# Antibody Fv design against a DUF4279 domain-containing protein

The target is a DUF4279 domain-containing protein from Zooshikella ganghwensis.

Target sequence: MIMKNSTVKTYFLVADFSISTDEVSKILCLKPSDCANKAEIKNNQIGEPFKVINSYWELSLSTDTDPDLENYIINLIDILKERSSNINNLQKIAPNSELNIMLNVTIKPNCSFPGLLLSPKHMKFLVEHNINLVIDFM

Starting Fv, numbered sequentially along each chain: VH: EVQLLESGGGLVQPGGSLRLTCATSGFLIRFFSMSWVRQAPGKGLEWVSSYFAVSSVAYYADSVKGRFTISRDNSKSTLSLHMNSLRAEDSALYFCAKEFFDPGDNYIIVSWGQGTLVTVSS VL: DIQMTQSPSTLSASVGDRVTITCRASQSIDDLLAWYQQKPGKAPKLLIYTASTLRSGVPSRFSGSGSGTEFTLTISSLQPDDFATYYCQHYYRIPYTFGQGTKVEIK

Computed backbone of the complex, before any changes:
């Protein structure tokens, strides 16, 4: 059976910051779905230790539920818009921080790309905070 | 379109060193995990190494651990495999590959280069 | 480490035949299995991921099934373009491993 809808993974990625991930969380008033400090020793899924080379902080909206592509991005943007002043503070405190919205789309076999509308209001928010939109497909 | 072009293969003596380079285009190498997979002549596919974009962490198959180093240059959009202490069993066609990070947090190899041939012989 | 065992190693078939290739994992990998097609002198090509999901652009005569430790790739009506070597691969955890391959040859 061919799946009816594409599946989407959407997450906010903060990278290249020099402060701790705990400080990023406090400034943003958000709990990350995954993060690690530079030089932190983490275990992979088979228990092997590895050393993190670059700090990263993620907030993920990955789900098995079936909203369309536009709704995934809008939901994430809405969360971030509630934190507009906090994002400004992060960029003052950690000016090398790179802010990204990541969007990974799986296109079902018999369907075209589901389309994406980013309104001028949403685009203004991204530009205002220097947030990249990064999209990948399979 | 995603493009992966490997180079740097050649003939080398046992104990020698070689650097493979994968030139990439059509995606932002900084944000995506990548891997090297090899295929010995007349044999199957063997995973060699992965570079995970988010953490910038490298993993290696036991057969190459300590001898091979994977690295990435974001400004040049290249992935490299530095191979030291080469052995006859390292002779293979080496593929560079791009991974897709799916909604289940799994990494799937989705795009492959054409490979570069490494021959280790005395 | 998780070992992947394919059978058969070589399969001779005619155009129009139904072809079935099996792949067994040494422990459960849930549905985290991919199938690749490789023609001589070419890079592998992803056909199926998540055991049964067909990659966009792959002909519908290809299908996959299974979960846990037992998986199959089926070609419902073999075409001339399908003579190739097929590999299963788990992506359940590192190290990733491939099956030994199944060469599908013209009879």
């Amino acid at each position: 059976m061919i799946m009816k809808n594409s599946t989407v993974k959407t997450y906010f990625l903060v990278a290249d910051f020099s402060i701790s991930t705990d400080e990023v969380s406090k400034i943003l008033c958000l709990k990350p779905s995954d993060c690690a400090n530079k030089a932190e020793i983490k275990n992979n899924q088979i228990g092997e230790p590895f050393k993190v080379i670059n700090s990263y902080w993620e907030l993920s909206l990955s789900t098995d539920t079936d909203p369309d592509l536009e709704n995934y991005i809008i939901n994430l943007i809405d969360i971030l818009k509630e934190r507009s002043s906090n994002i400004n503070n992060l960029q003052k405190i950690a000016p090398n921080s790179e802010l990204n919205i990541m969007l990974n789309v799986t296109i079902k076999p018999n369907c075209s790309f589901p389309g994406l509308l980013l309104s001028p209001k949403h685009m203004k928010f991204l530009v205002e905070h220097n947030i990249n939109l990064v999209i990948d497909f399979m | 379109e995603v493009q992966l072009l490997e180079s740097g293969g050649g003939l080398v003596q046992p104990g020698g060193s070689l650097r493979l380079t994968c030139a990439t285009s059509g995606f932002l190498i900084r944000f995506f995990s990548m891997s090297w997979v090899r295929q010995a002549p007349g044999k199957g596919l063997e995973w060699v190494s992965s570079y995970f974009a988010v953490s910038s962490v490298a993993y290696y198959a036991d057969s190459v651990k300590g001898r091979f180093t994977i690295s990435r240059d974001n400004s040049k959009s290249t992935l490299s495999l530095h191979m030291n202490s080469l052995r006859a069993e390292d002779s293979a066609l080496y593929f560079c590959a791009k991974e897709f990070f799916d909604p289940g947090d799994n990494y799937i190899i989705v795009s492959w280069g054409q490979g570069t041939l490494v021959t280790v012989s005395s | 480490d998780i070992q992947m065992t394919q059978s058969p190693s070589t399969l001779s078939a005619s155009v129009g035949d139904r072809v079935t290739i099996t792949c067994r994992a040494s422990q459960s990998i849930d549905d985290l299995l991919a199938w690749y097609q490789q023609k001589p002198g070419k890079a592998p090509k992803l056909l199926i991921y998540t055991a049964s999901t067909l990659r966009s652009g792959v002909p519908s005569r290809f299908s996959g099934s299974g979960s846990g430790t037992e998986f199959t790739l089926t070609i419902s009506s073999l075409q001339p373009d399908d003579f190739a070597t097929y590999y299963c691969q788990h992506y359940y955890r590192i190290p990733y491993t491939f099956g030994q391959g199944t060469k599908v040859e013209i009879k």

All structures and binding effects described here are computed predictions, presumably reasonable but not measured.

## CDR-H3 and the target's strands

The first candidate carries VH F100T. In the starting design, which serves as the baseline, VH Phe100 lies against target Asn104, Val105, Asp136, Phe137 and Met138. Think of F100T as a large predicted downgrade to binding. The variant cannot be placed reliably on the target, so its contacts are unknown. A small, polar threonine probably cannot cover the surface that the phenyl ring occupies.

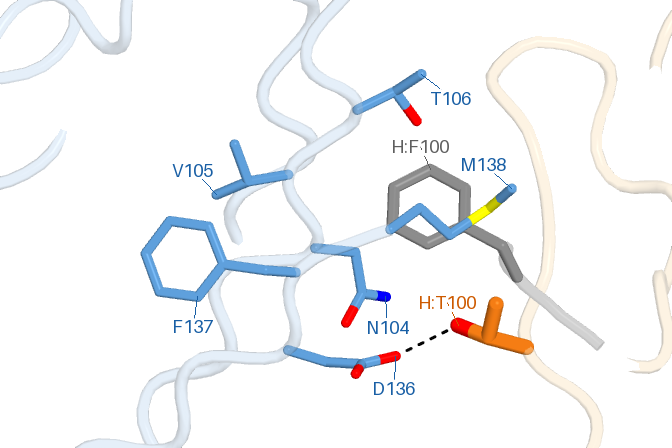
VH F100T beside target Asn104, Val105, Asp136, Phe137 and Met138, with the old side chain in gray, the new one in orange and target residues in blue. Each close-up shows one of several predicted models, with close polar atoms joined by dashes; only those that persist from model to model count as bonds in the text.

The next candidate combines VH S56F, F100W and P103I. VH Ser56 touches target Ile53 and hydrogen-bonds to Asn54, VH Phe100 fills the site just described, and VH Pro103 meets target Thr7 and Lys9. For this variant, the predicted affinity declines sharply. No dependable complex emerges. Each replacement adds bulk, so crowding is plausible, but none can be blamed individually.

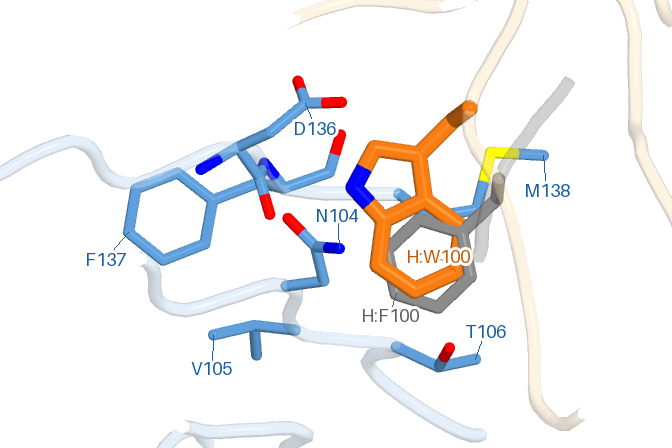
VH F100W with target Asn104 to Thr106 and Asp136 to Met138.

VH F101Y is tested with VL Y92N and R93L. VH Phe101 rests on target Lys9 and Tyr11 and forms a backbone hydrogen bond to Asn104. VL Tyr92 grazes target Gln45, while VL Arg93 contacts Gln45 and Ile46. Computationally, this binder binds comparably to the baseline, which is retained. VH Tyr101 preserves the phenylalanine's contacts, VL Asn92 remains marginal, and VL Leu93 keeps only target Ile46. The added hydroxyl appears tolerated, and these VL side chains seem to contribute little.

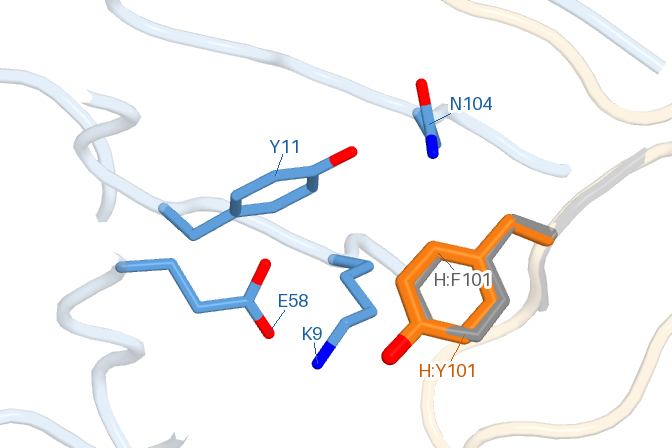
VH F101Y with target Lys9, Tyr11, Glu58 and Asn104.

Another candidate joins VH F31H and F100R with VL Y49V. VH Phe31 sits against target Leu13, Asn100, Met102 and Val134, VH Phe100 against the strands around target Val105 and Phe137, and VL Tyr49 against target Thr106 and Met138. The model suggests that these replacements leave the binder binding far less tightly. Its position on the target becomes uncertain. Exchanging these rings for more polar or smaller groups probably weakens hydrophobic packing, although their separate effects are unresolved.

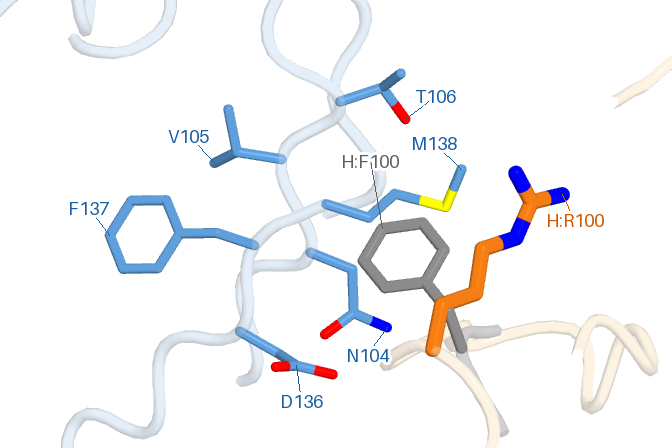
VH F100R, laid onto the earlier design's pose, with target Asn104 to Thr106 and Asp136 to Met138.

## CDR-H2 and the margins of the interface

VH S56G, made alone, removes the serine side chain that meets target Ile53 and Asn54. Think of S56G as a predicted upgrade to binding; it becomes the baseline. The glycine only brushes those residues, but VH Ser55 gains a backbone-to-backbone hydrogen bond with target Asn54. VH Val54 also reaches target Leu13, and VH Pro103 reaches target Ser6. Glycine's small size and backbone freedom may let CDR-H2 settle closer, outweighing the lost serine contacts.

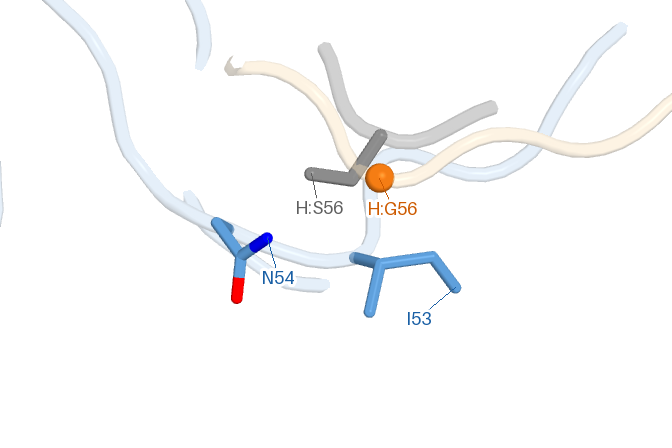
VH S56G with target Ile53 and Asn54.

VH N106F places a ring at a CDR-H3 position where asparagine has no persistent partner on the target. For this variant, the predicted affinity declines, and the replacement is dropped. The phenylalanine reaches target Gln45, while VH Ser55 loses its contact with target Tyr56. A ring against a polar loop residue may offer too little to offset a shift elsewhere.

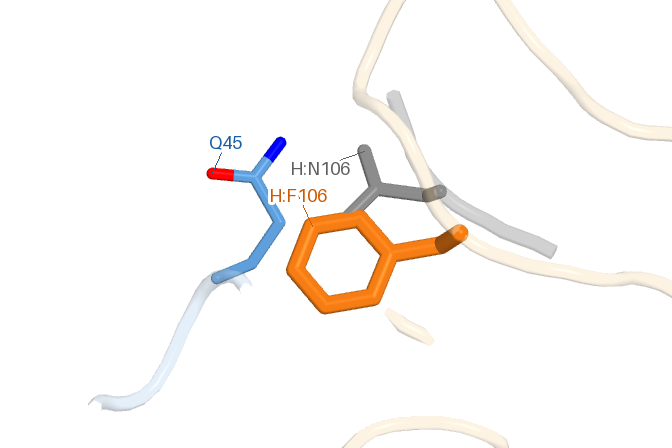
VH N106F with target Gln45.

VL R55L replaces a CDR-L2 arginine that likewise makes no lasting contact. In the computation, this binder binds comparably to the baseline and is not carried forward. The leucine meets target Met138, a chemically suitable partner. That methionine is already engaged by VH Phe100 and VL Tyr49, so further coverage may add little.

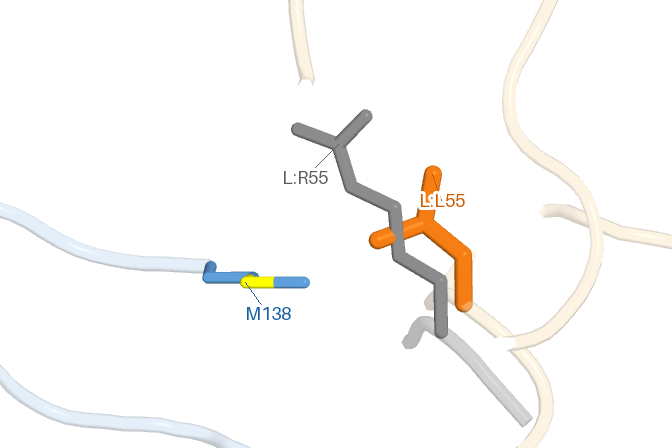
VL R55L with target Met138.

VH F100W is next paired with VH G104V. The phenylalanine occupies its site beside target Val105 and Phe137, whereas the glycine only skims target Ile2 and Met3. The pair is expected to leave the binder binding much less tightly. Again, no binding arrangement is well supported. Tryptophan at VH position 100 is common to this candidate and an earlier unfavorable one, suggesting that its larger ring fits poorly, though it is never tested alone.

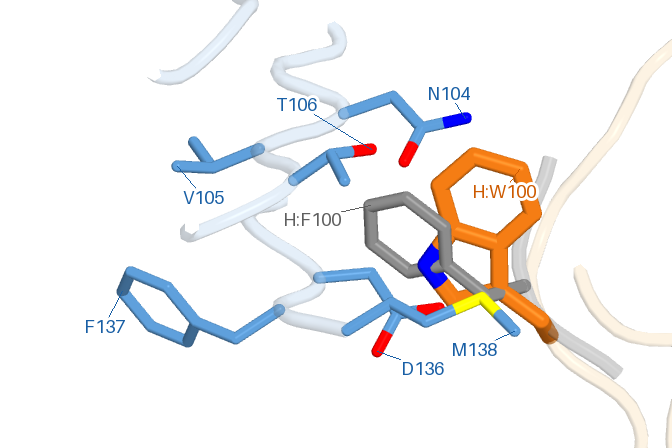
VH F100W with target Asn104 to Thr106 and Asp136 to Met138.

VH V54T alters a valine that contacts target Leu13 and Tyr56 and makes a backbone hydrogen bond to Asn54. Think of V54T as neutral for predicted binding, leaving the baseline unchanged. Threonine keeps target Tyr56 but loses the other interactions, while VH Tyr59 gains contact with target Phe50. Its similar branched shape, perhaps helped by that gain, may explain the tolerance.

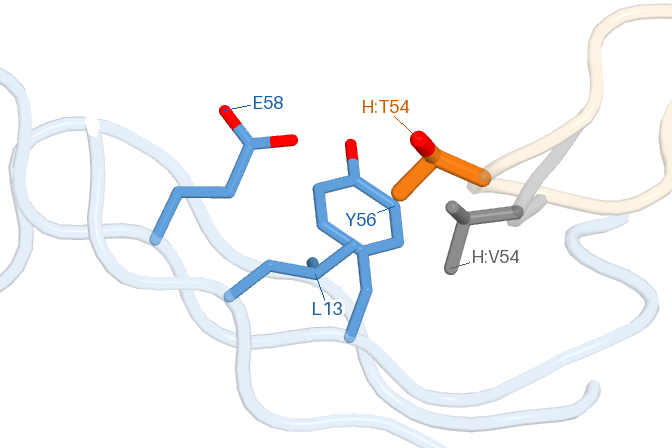
VH V54T with target Leu13, Tyr56 and Glu58.

VH G104F enlarges the glycine lying near target Ile2 and Met3. For this variant, the predicted affinity holds steady, and the baseline stands. The ring finds no stable partner, and VH Pro103 loses target Ser6. The position apparently has room for bulk but little to gain from it.

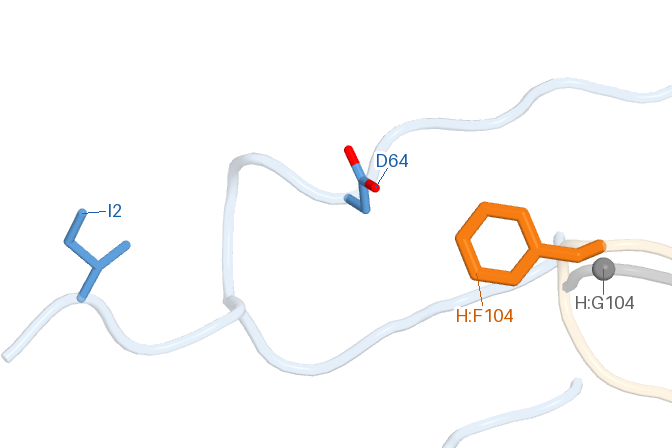
VH G104F with target Ile2 and Asp64.

## The VH loops and the VL flank

One candidate brings together VH R30K, P103V and G104D. VH Arg30 forms salt bridges with target Asp16 and Glu98, VH Pro103 touches target Ser6 and Lys9, and VH Gly104 grazes target Ile2 and Met3. Computationally, this binder compares favorably with the baseline, and all three replacements are carried forward. VH Lys30 preserves the salt bridges, VH Val103 lies against target Thr7 and Val8, and VH Asp104 has no regular partner. Valine may fit this strand better than proline, but the gain belongs to the combination.

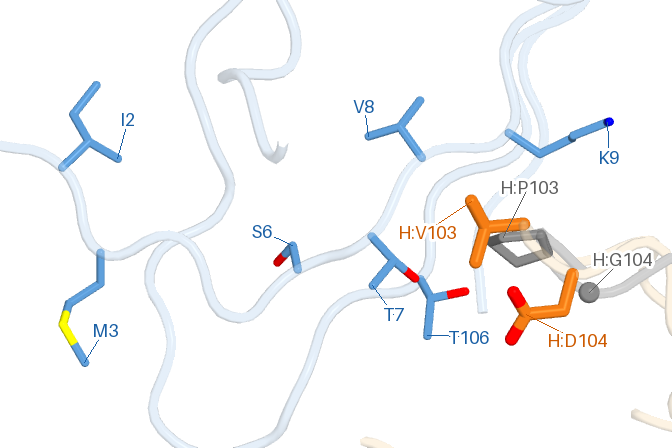
VH P103V and G104D with target Ile2, Met3, Ser6 to Lys9 and Thr106.

VH S55R and V57A follow, together with the reversion V103P. VH Ser55 hydrogen-bonds backbone to backbone with target Ile53 and Asn54 and touches Tyr56. VH Val57 contacts target Phe50, and VH Val103 contacts target Thr7 and Val8. The set is predicted to leave the binder binding far less tightly and is discarded. VH Arg55 keeps target Tyr56 and forms salt bridges with Asp34 and Glu58, but the backbone bonds disappear. VH Val54 loses target Asn54 and Tyr56, and VH Leu28 loses target Val134. VH Ala57 and Pro103 retain their predecessors' partners, and VH Tyr59 gains target Phe50. Displacement of CDR-H2 may cost more than the new charge pairs return, though the arginine's role is not isolated.

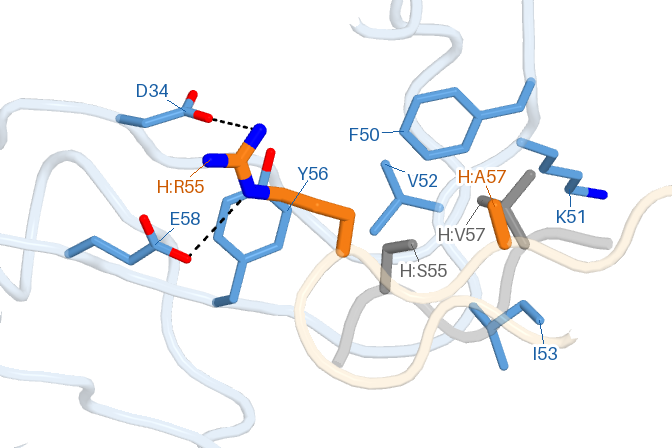
VH S55R and V57A with target Asp34, Phe50 to Ile53, Tyr56 and Glu58.

VL L54F changes a leucine in faint contact with target Pro109. Think of L54F as a neutral replacement for predicted binding; it is not kept. The ring meets the proline more fully, but this contact is probably too peripheral to matter.

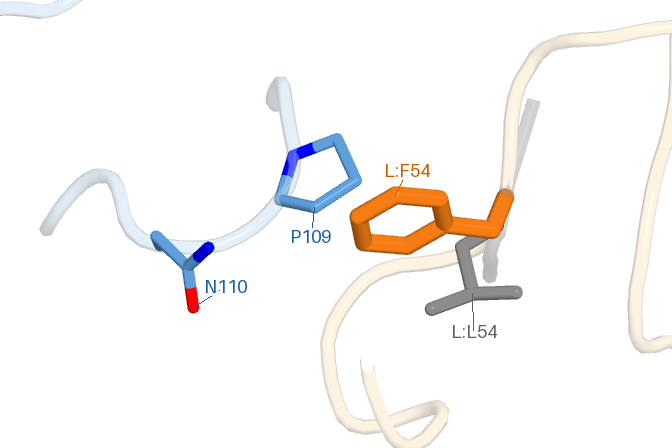
VL L54F with target Pro109 and Asn110.

VH S55T accompanies VH A58E. The serine bonds to the backbone of target Ile53 and Asn54 and touches Tyr56, while the alanine has no consistent contact. For this variant, the predicted affinity holds steady, so the baseline remains. VH Thr55 preserves the serine's interactions and adds target Phe50, whereas VH Glu58 stays unengaged. VH Val54 loses its backbone bond to target Asn54, but VH Asp104 gains one to target Gln45. VL Tyr92 reaches target Ile46, and VL Arg93 pairs with target Glu48. The additions bring no evident benefit, and preserved backbone pairing at VH position 55 may be what counts.

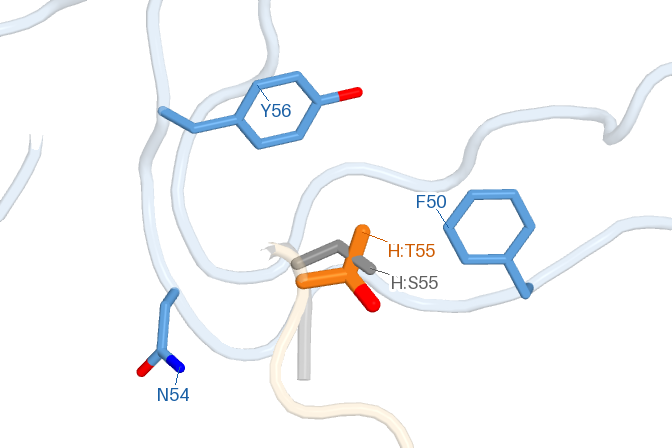
VH S55T with target Phe50, Asn54 and Tyr56.

VH F101R is combined with VL Y49F. VH Phe101 rests on target Lys9 and Tyr11, with its backbone bonded to Asn104, and VL Tyr49 contacts target Thr106 and Met138. Computationally, this binder binds more favorably than the baseline and replaces it. VH Arg101 keeps the backbone bond, hydrogen-bonds to target Tyr11 and forms a salt bridge with Glu58, despite lying near the like-charged Lys9. VL Phe49 retains the tyrosine's contacts, while VH Leu28 loses target Val134. The new polar interactions offer a plausible explanation, but removal of the VL hydroxyl could also contribute.

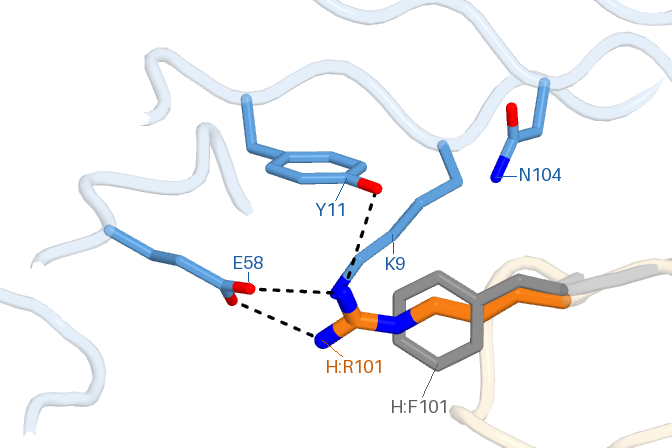
VH F101R with target Lys9, Tyr11, Glu58 and Asn104.

## What the target asks of a binder

The best design carries VH R30K, S56G, F101R, P103V and G104D with VL Y49F. It is predicted to bind far better than the starting Fv, through a confidently modelled interface.

Final sequence: VH: EVQLLESGGGLVQPGGSLRLTCATSGFLIKFFSMSWVRQAPGKGLEWVSSYFAVSGVAYYADSVKGRFTISRDNSKSTLSLHMNSLRAEDSALYFCAKEFRDVDDNYIIVSWGQGTLVTVSS VL: DIQMTQSPSTLSASVGDRVTITCRASQSIDDLLAWYQQKPGKAPKLLIFTASTLRSGVPSRFSGSGSGTEFTLTISSLQPDDFATYYCQHYYRIPYTFGQGTKVEIK

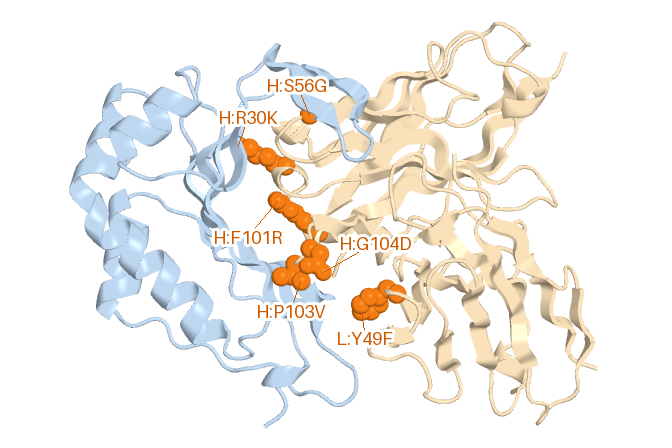
The final complex, with the target in pale blue, the binder in pale orange and side chains that differ from the start as orange spheres.

The predictions favor phenylalanine at VH position 100, against the target strands bearing Val105 and Phe137. Every candidate that replaces it fares far worse, although only threonine is tested alone. VH Phe31, VH Phe32 and a ring at VL position 49 extend this packing toward target Leu13, Val134 and Met138, but their individual importance is not established.

Around this core, the favored design uses complementary charges: a basic residue at VH position 30 for target Asp16 and Glu98, VH Lys98 for target Asp136, and VH Asp105 for target Lys9. VH position 101 accepts an aromatic ring, though the best combination has arginine reaching target Glu58, with VH Val103 nearby against target Thr7. In CDR-H2, the predictions favor glycine at VH position 56 and serine or threonine at 55, preserving backbone pairing with target Ile53 and Asn54.

They disfavor phenylalanine at VH position 106 and combinations that trade this backbone pairing for salt bridges. Added hydrophobic bulk at VH position 104 or VL position 54, or leucine at VL position 55, brings no predicted advantage.